Scientist: The surface this nanobody covers is mostly helical, mixing charged and hydrophobic side chains. It belongs to an Rrf2 family protein, a putative transcriptional regulator from Petrotogaceae.

Target: MGLTVKSSYALRALYELALFHKNGVKRVSINELSAKQKIPKDFLEKIFSELREYKIVDSVRGRYGGYALSRKPEDLKLSEVIYILDRPFQSYECVVTGKCETLGSECAVGYVWKKINTILMSELSKITLADLLKIGEKLELMGGNTVEEKINNADERRG

Starting binder: EVQLVESGGGVVQPGGSLRLSCAASGFTDNRAFMYWYRQAAGIERELIASITSFGLGSYVDSVKGRFTISRDNSENTMYLQMNSLRAEDTGLYYCARDKDSGSSPSDAELYWGQGTLVTVSS

Folding the sequences together gives this model.
Amino acid sequence: MGLTVKSSYALRALYELALFHKNGVKRVSINELSAKQKIPKDFLEKIFSELREYKIVDSVRGRYGGYALSRKPEDLKLSEVIYILDRPFQSYECVVTGKCETLGSECAVGYVWKKINTILMSELSKITLADLLKIGEKLELMGGNTVEEKINNADERRG
Amino acid sequence: EVQLVESGGGVVQPGGSLRLSCAASGFTDNRAFMYWYRQAAGIERELIASITSFGLGSYVDSVKGRFTISRDNSENTMYLQMNSLRAEDTGLYYCARDKDSGSSPSDAELYWGQGTLVTVSS
């Protein structure tokens, strides 16, 4: 129900691309984004191919080619990225429930999932890539430790 | 023209609670991120909590689990609920806000309140 690995990688790569743009770098290679965010290169290439098809990013061939955002970070809503990449999110619910074939057009489980997905997409539409940049900057100022680091340390102590 | 006004500071015993408020006025929108900073005597002002325009709060380790930041965008007000207060929480608490909701995230582009004093003493 939540954010998929594909969408997570996409948002992390777009975040990094926006940071490069903020720092004056117009084009960024898949290799560099992959290294910075520790995302498998082949997977990231497929993700960016989809994002390019929907004009979230563009690419330029040549000597200093690479990817750039097609829109300003403040104009790019998280809901748009999730919608493009996680269409199987709703397909999974259809496959699991069987509501389209077995129970007709309405099903109690399907109604609840449709309502929750609508709420989720509404909330995601309130958040932009620029908001992610602000969050990242303030988190760095507040200490720099990751949530994963703190969770792992707590588990280690229990051992 | 633009103004941030803190309130709710005071004297409290260790283990006690206080709720700070920051009323924002004169701004053209209510979509900017807002922050709480703390300044103890002889120390530089430190960021202790932040809240996004959509209500997601973040905290430094020293207050995590004890302090809760929240906001009411319809009232242009931010809050800091402070529980389990300790002597080291004593200081002047400042409200801060981004100048523009869509601007670059730069510390140089903050509006500041006047501060409210919190004293935790036995």

Numbering runs sequentially along each chain, with no antibody scheme. What is our evidence?

Colleague: Structures and outcomes alike are computed, with nothing measured in a lab. Each trial is compared with the parent, the best design so far.

Scientist: Take F33W, S101P and S104T. Binder F33 rests on target D131, K134 and I135, S101 makes a backbone hydrogen bond to K134, and S104 grazes target K22. Would dropping this variant mean missing a better binder?

Colleague: No, predicted binding declines. The variant has no reliable placement, so contacts cannot identify a culprit.

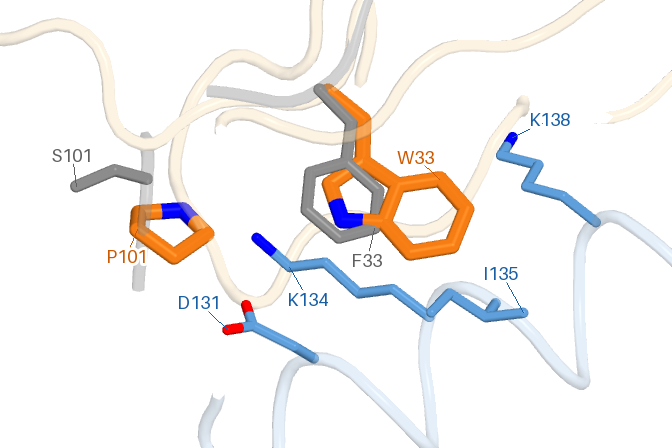
F33W and S101P overlaid on the parent's pose near D131, K134 and I135, with old side chains gray, new ones orange and target residues blue. Only one of the repeated predictions is pictured each time, with dashes for its possible hydrogen bonds; a bond that most other predictions lack is treated as absent in the text.

Scientist: Any penalty from S104K with P105E? The serine grazes target K22, and the proline lies against K134 and E137.

Colleague: Yes, a predicted penalty. The pose is uncertain, but losing proline's packing or rigidity may contribute.

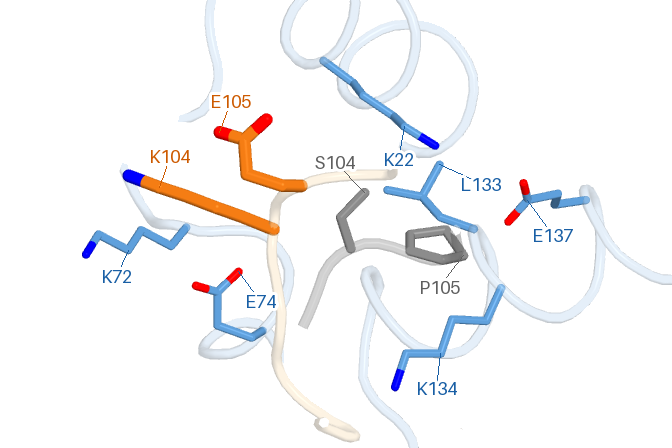
S104K and P105E overlaid on the parent's pose near target K22, K134 and E137.

Scientist: In CDR2, S58 only brushes target L139 and M142. How would S58L fare?

Colleague: Likely better, and it becomes the parent. Leucine packs against both residues, probably suiting this greasy patch better than a small, polar serine.

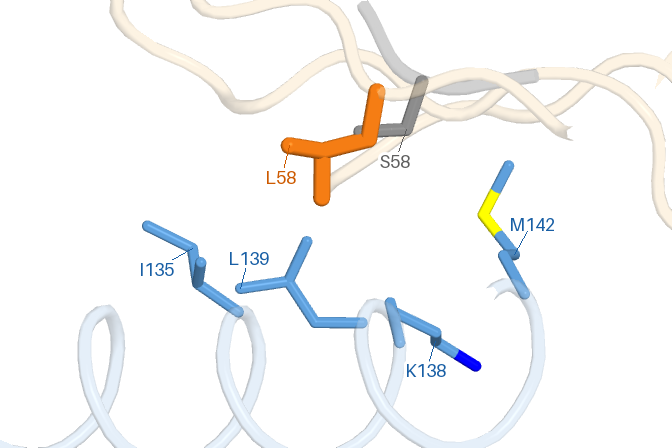
S58L beside target L139 and M142.

Scientist: Nearby, binder F54 covers target I127, D131 and I135. If we make F54R, do we lose affinity?

Colleague: Yes, predicted affinity falls sharply. No dependable pose emerges; a charge may sit poorly between isoleucines, even with an aspartate close by.

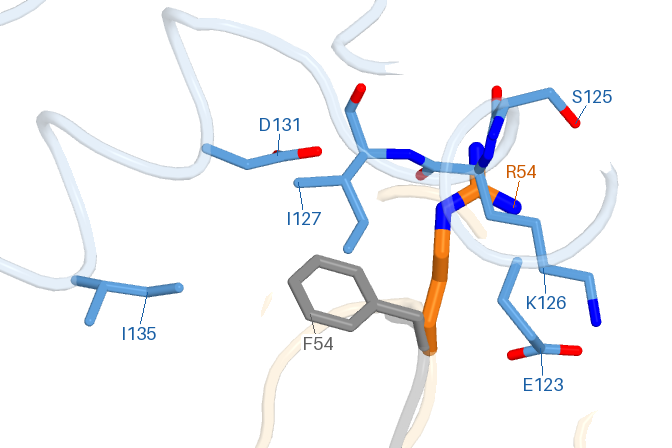
F54R overlaid on the parent's pose near target I127, D131 and I135.

Scientist: Would F54I, replacing that same ring, loosen the grip?

Colleague: Yes, the modelled grip loosens greatly. The placement is again doubtful, but the result suggests that hydrophobicity alone cannot replace the broad, flat ring.

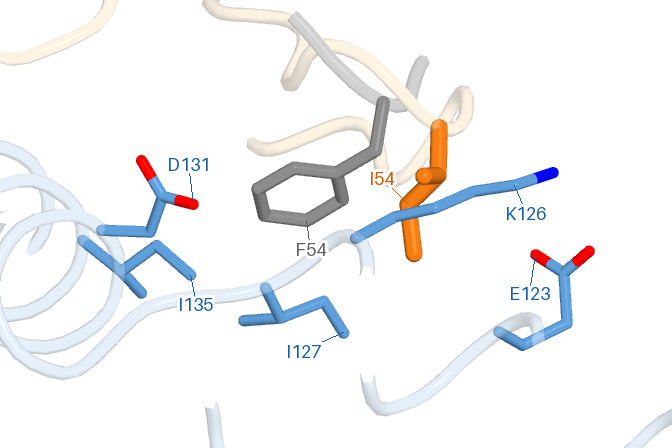
F54I beside target I127, D131 and I135.

Scientist: Is the binder improved by D98E, S101P and S104I, all in CDR3? D98 forms a salt bridge with target K134, while the serines skim K134 and K22, respectively.

Colleague: It appears not; predicted binding is far worse. Without a trustworthy pose, the contacts offer no explanation.

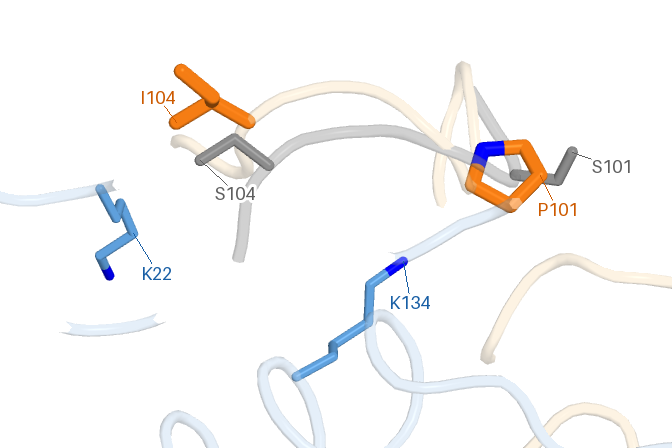
S101P and S104I overlaid on the parent's pose near target K22 and K134.

Scientist: In CDR1, F33 sits against target D131, K134 and I135. Would skipping F33Y cost us a better binder?

Colleague: No, it is expected to bind about the same, so the parent stays. Tyrosine hydrogen-bonds to D131 but keeps only the K134 packing, and binder P105 loses target E137. The gain and losses may cancel.

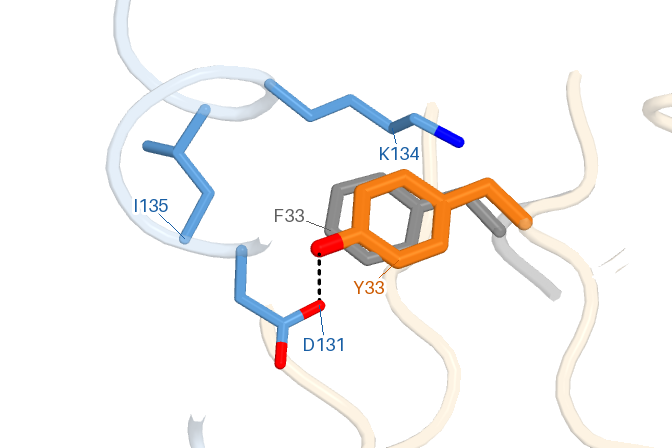
F33Y beside target D131, K134 and I135.

Scientist: Any penalty from F33W, D98E and P105S? F33 has those same three partners, D98 pairs with target K134, and P105 meets L133, K134 and E137.

Colleague: None; it's a predicted bonus, and all three carry forward. Tryptophan keeps the ring's packing and adds a hydrogen bond to D131. The longer glutamate retains the salt bridge and also packs against K134, while S105 makes little contact. Elsewhere, binder L56, L58 and S103 gain contacts with target I135, K138 and K134, respectively. Fuller coverage of the helix may explain the gain, though no single change can claim it.

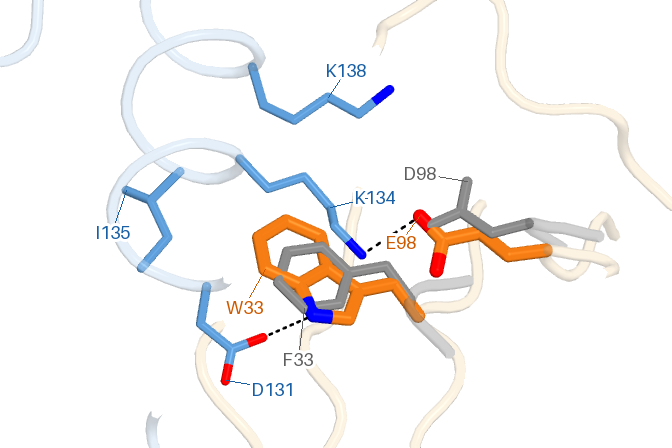
F33W and D98E beside target D131, K134 and I135.

Scientist: How would W33Q, T52I and S104E fare? W33 holds target D131, K134 and I135, T52 touches I135, and S104 now has a backbone hydrogen bond to K22.

Colleague: Likely far worse than the parent. The binding geometry is unresolved, though losing tryptophan's large surface is a plausible cause.

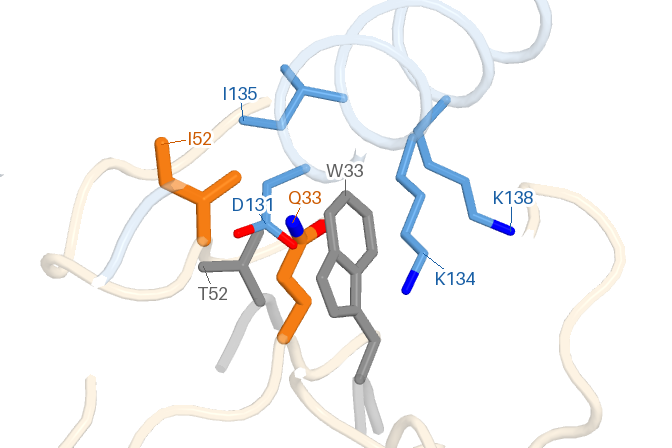
W33Q and T52I beside target D131, K134 and I135.

Scientist: Do we lose affinity with F54Y, S104Y and S105N? F54 rests on target I127 and D131, S104 bonds to K22, and S105 brushes K22 and E137.

Colleague: Yes, computed affinity drops steeply. Y54 keeps its packing, and Y104 hydrogen-bonds to K22 while lying against target K22, A130, L133 and K134. However, N105 has no lasting contact, binder L56 leaves I135, and binder S106 loses its bond to E137. Those losses may outweigh the gains, but don't clearly explain so large a drop.

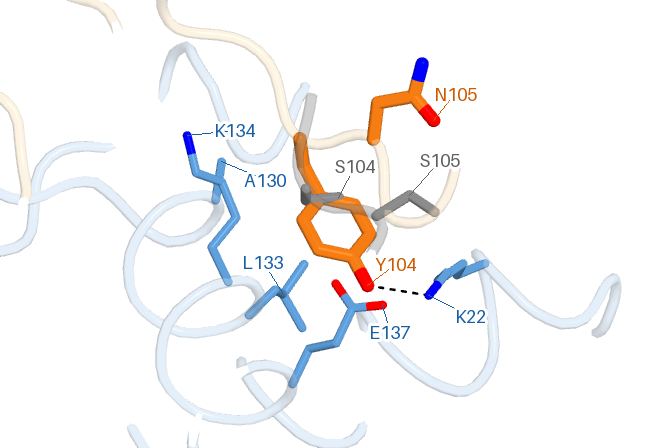
S104Y and S105N near target K22, L133 and E137, with the parent overlaid on the new pose.

Scientist: Would G102R with S104I loosen the grip? G102 has no steady partner, and S104 has that backbone bond to target K22.

Colleague: No, the predicted grip tightens, making this the parent. R102 reaches target E74 and forms a salt bridge with D75. I104 keeps the backbone bond and nestles against target K22, A130 and L133. Binder R31 also engages target K126 and D131, and S101 replaces S103 in bonding to K134. Charge pairing and hydrophobic packing may both help.

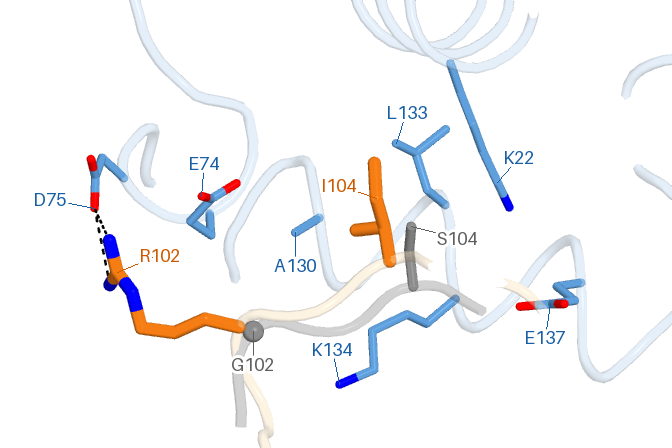
G102R and S104I beside target K22, E74, D75, A130 and L133.

Scientist: Is the binder improved by S50D, E98D and S106Y? S50 skims target K138 and M142, E98 pairs with K134, and S106 hydrogen-bonds to E137.

Colleague: Apparently not; modelled binding worsens greatly, with no credible pose. A shorter acid and a bulky tyrosine might disturb those polar links.

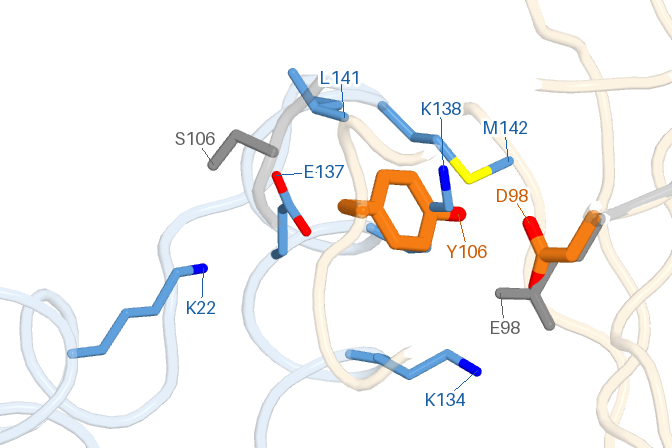
E98D and S106Y overlaid on the parent's pose near target K134 and E137.

Scientist: Y59 grazes target M142, and S101 has its backbone bond to K134. Would omitting Y59R with S101G mean missing a better binder?

Colleague: No, drop it; predicted binding declines sharply. R59 still only grazes M142, and G101 loses the bond. Binder S103 and S106 gain contacts, but R102 slips off target E74 and I104 off K22. Glycine's flexibility may let the loop rearrange, though its effect isn't isolated.

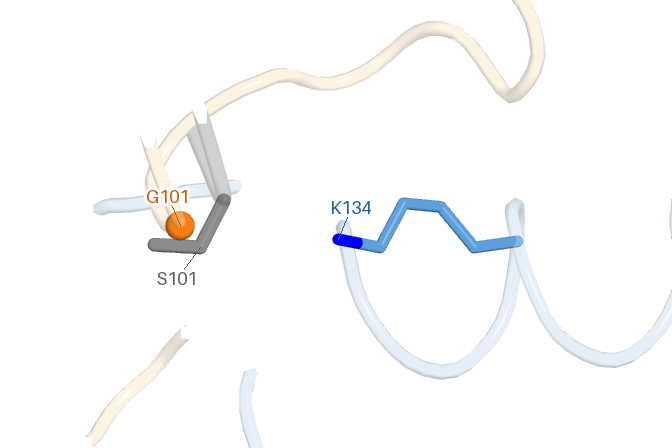
S101G beside target K134.

Scientist: Any penalty from S101P with I104T? S101 bonds to target K134, and I104 contacts K22, A130 and L133.

Colleague: Yes, a computed penalty. Both backbone bonds survive, but threonine packs only against A130, and binder R31 loses its links to K126 and D131. Reduced packing may matter, although proline could contribute too.

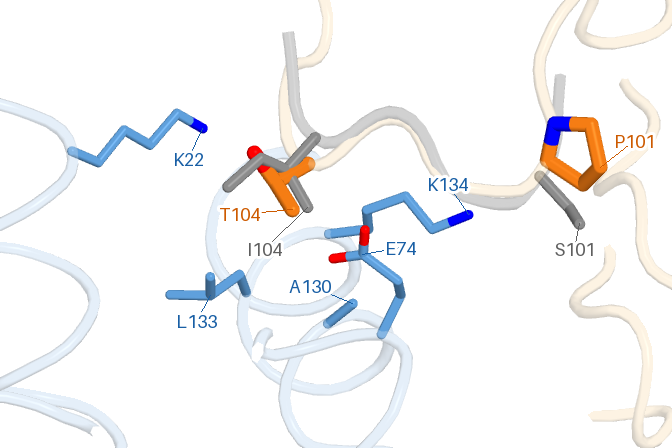
S101P and I104T beside target K22, A130, L133 and K134.

Scientist: How would W33K, L58Q and Y59M fare? W33 holds target D131, K134 and I135, L58 now lies on I135 and K138, and Y59 brushes M142.

Colleague: Likely far worse. The variant cannot be placed reliably; putting polar side chains at two packing positions probably hurts.

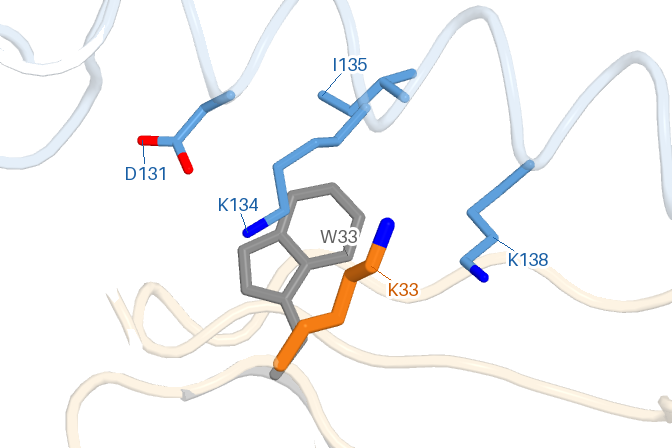
W33K overlaid on the parent's pose near target D131, K134 and I135.

Scientist: Which design comes out best overall?

Colleague: The one carrying F33W, S58L, D98E, G102R, S104I and P105S. It is predicted to bind far better than the start, with a confidently modelled interface.

Final binder: EVQLVESGGGVVQPGGSLRLSCAASGFTDNRAWMYWYRQAAGIERELIASITSFGLGLYVDSVKGRFTISRDNSENTMYLQMNSLRAEDTGLYYCAREKDSRSISSDAELYWGQGTLVTVSS

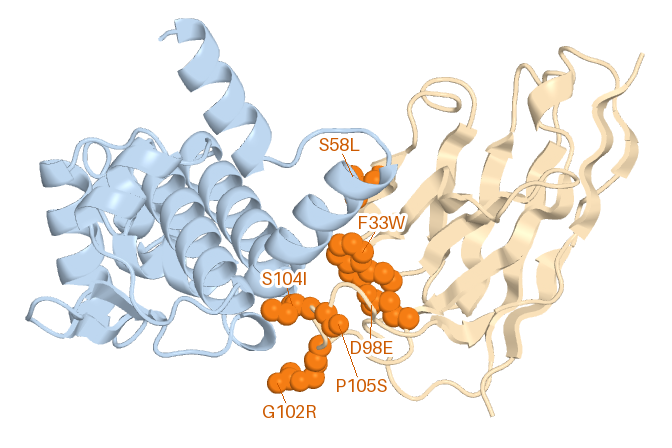
The final complex, with the target pale blue, the binder pale orange and side chains that differ from the start as orange spheres.

Scientist: So what does this target want from a binder?

Colleague: The predictions favor broad packing from target I127 to M142. That means phenylalanine at binder position 54, leucine at 58 and an aromatic ring at 33, supported by Y35, L47, L56 and V60. In combination, they favor tryptophan at 33 bonding to target D131, an acid at 98 facing K134, arginine at 102 facing D75, and isoleucine at 104 against A130 and L133.

They argue against arginine or isoleucine at 54. Less certainly, because other changes come along, they also disfavor glutamine or lysine at 33 and proline or glycine at 101.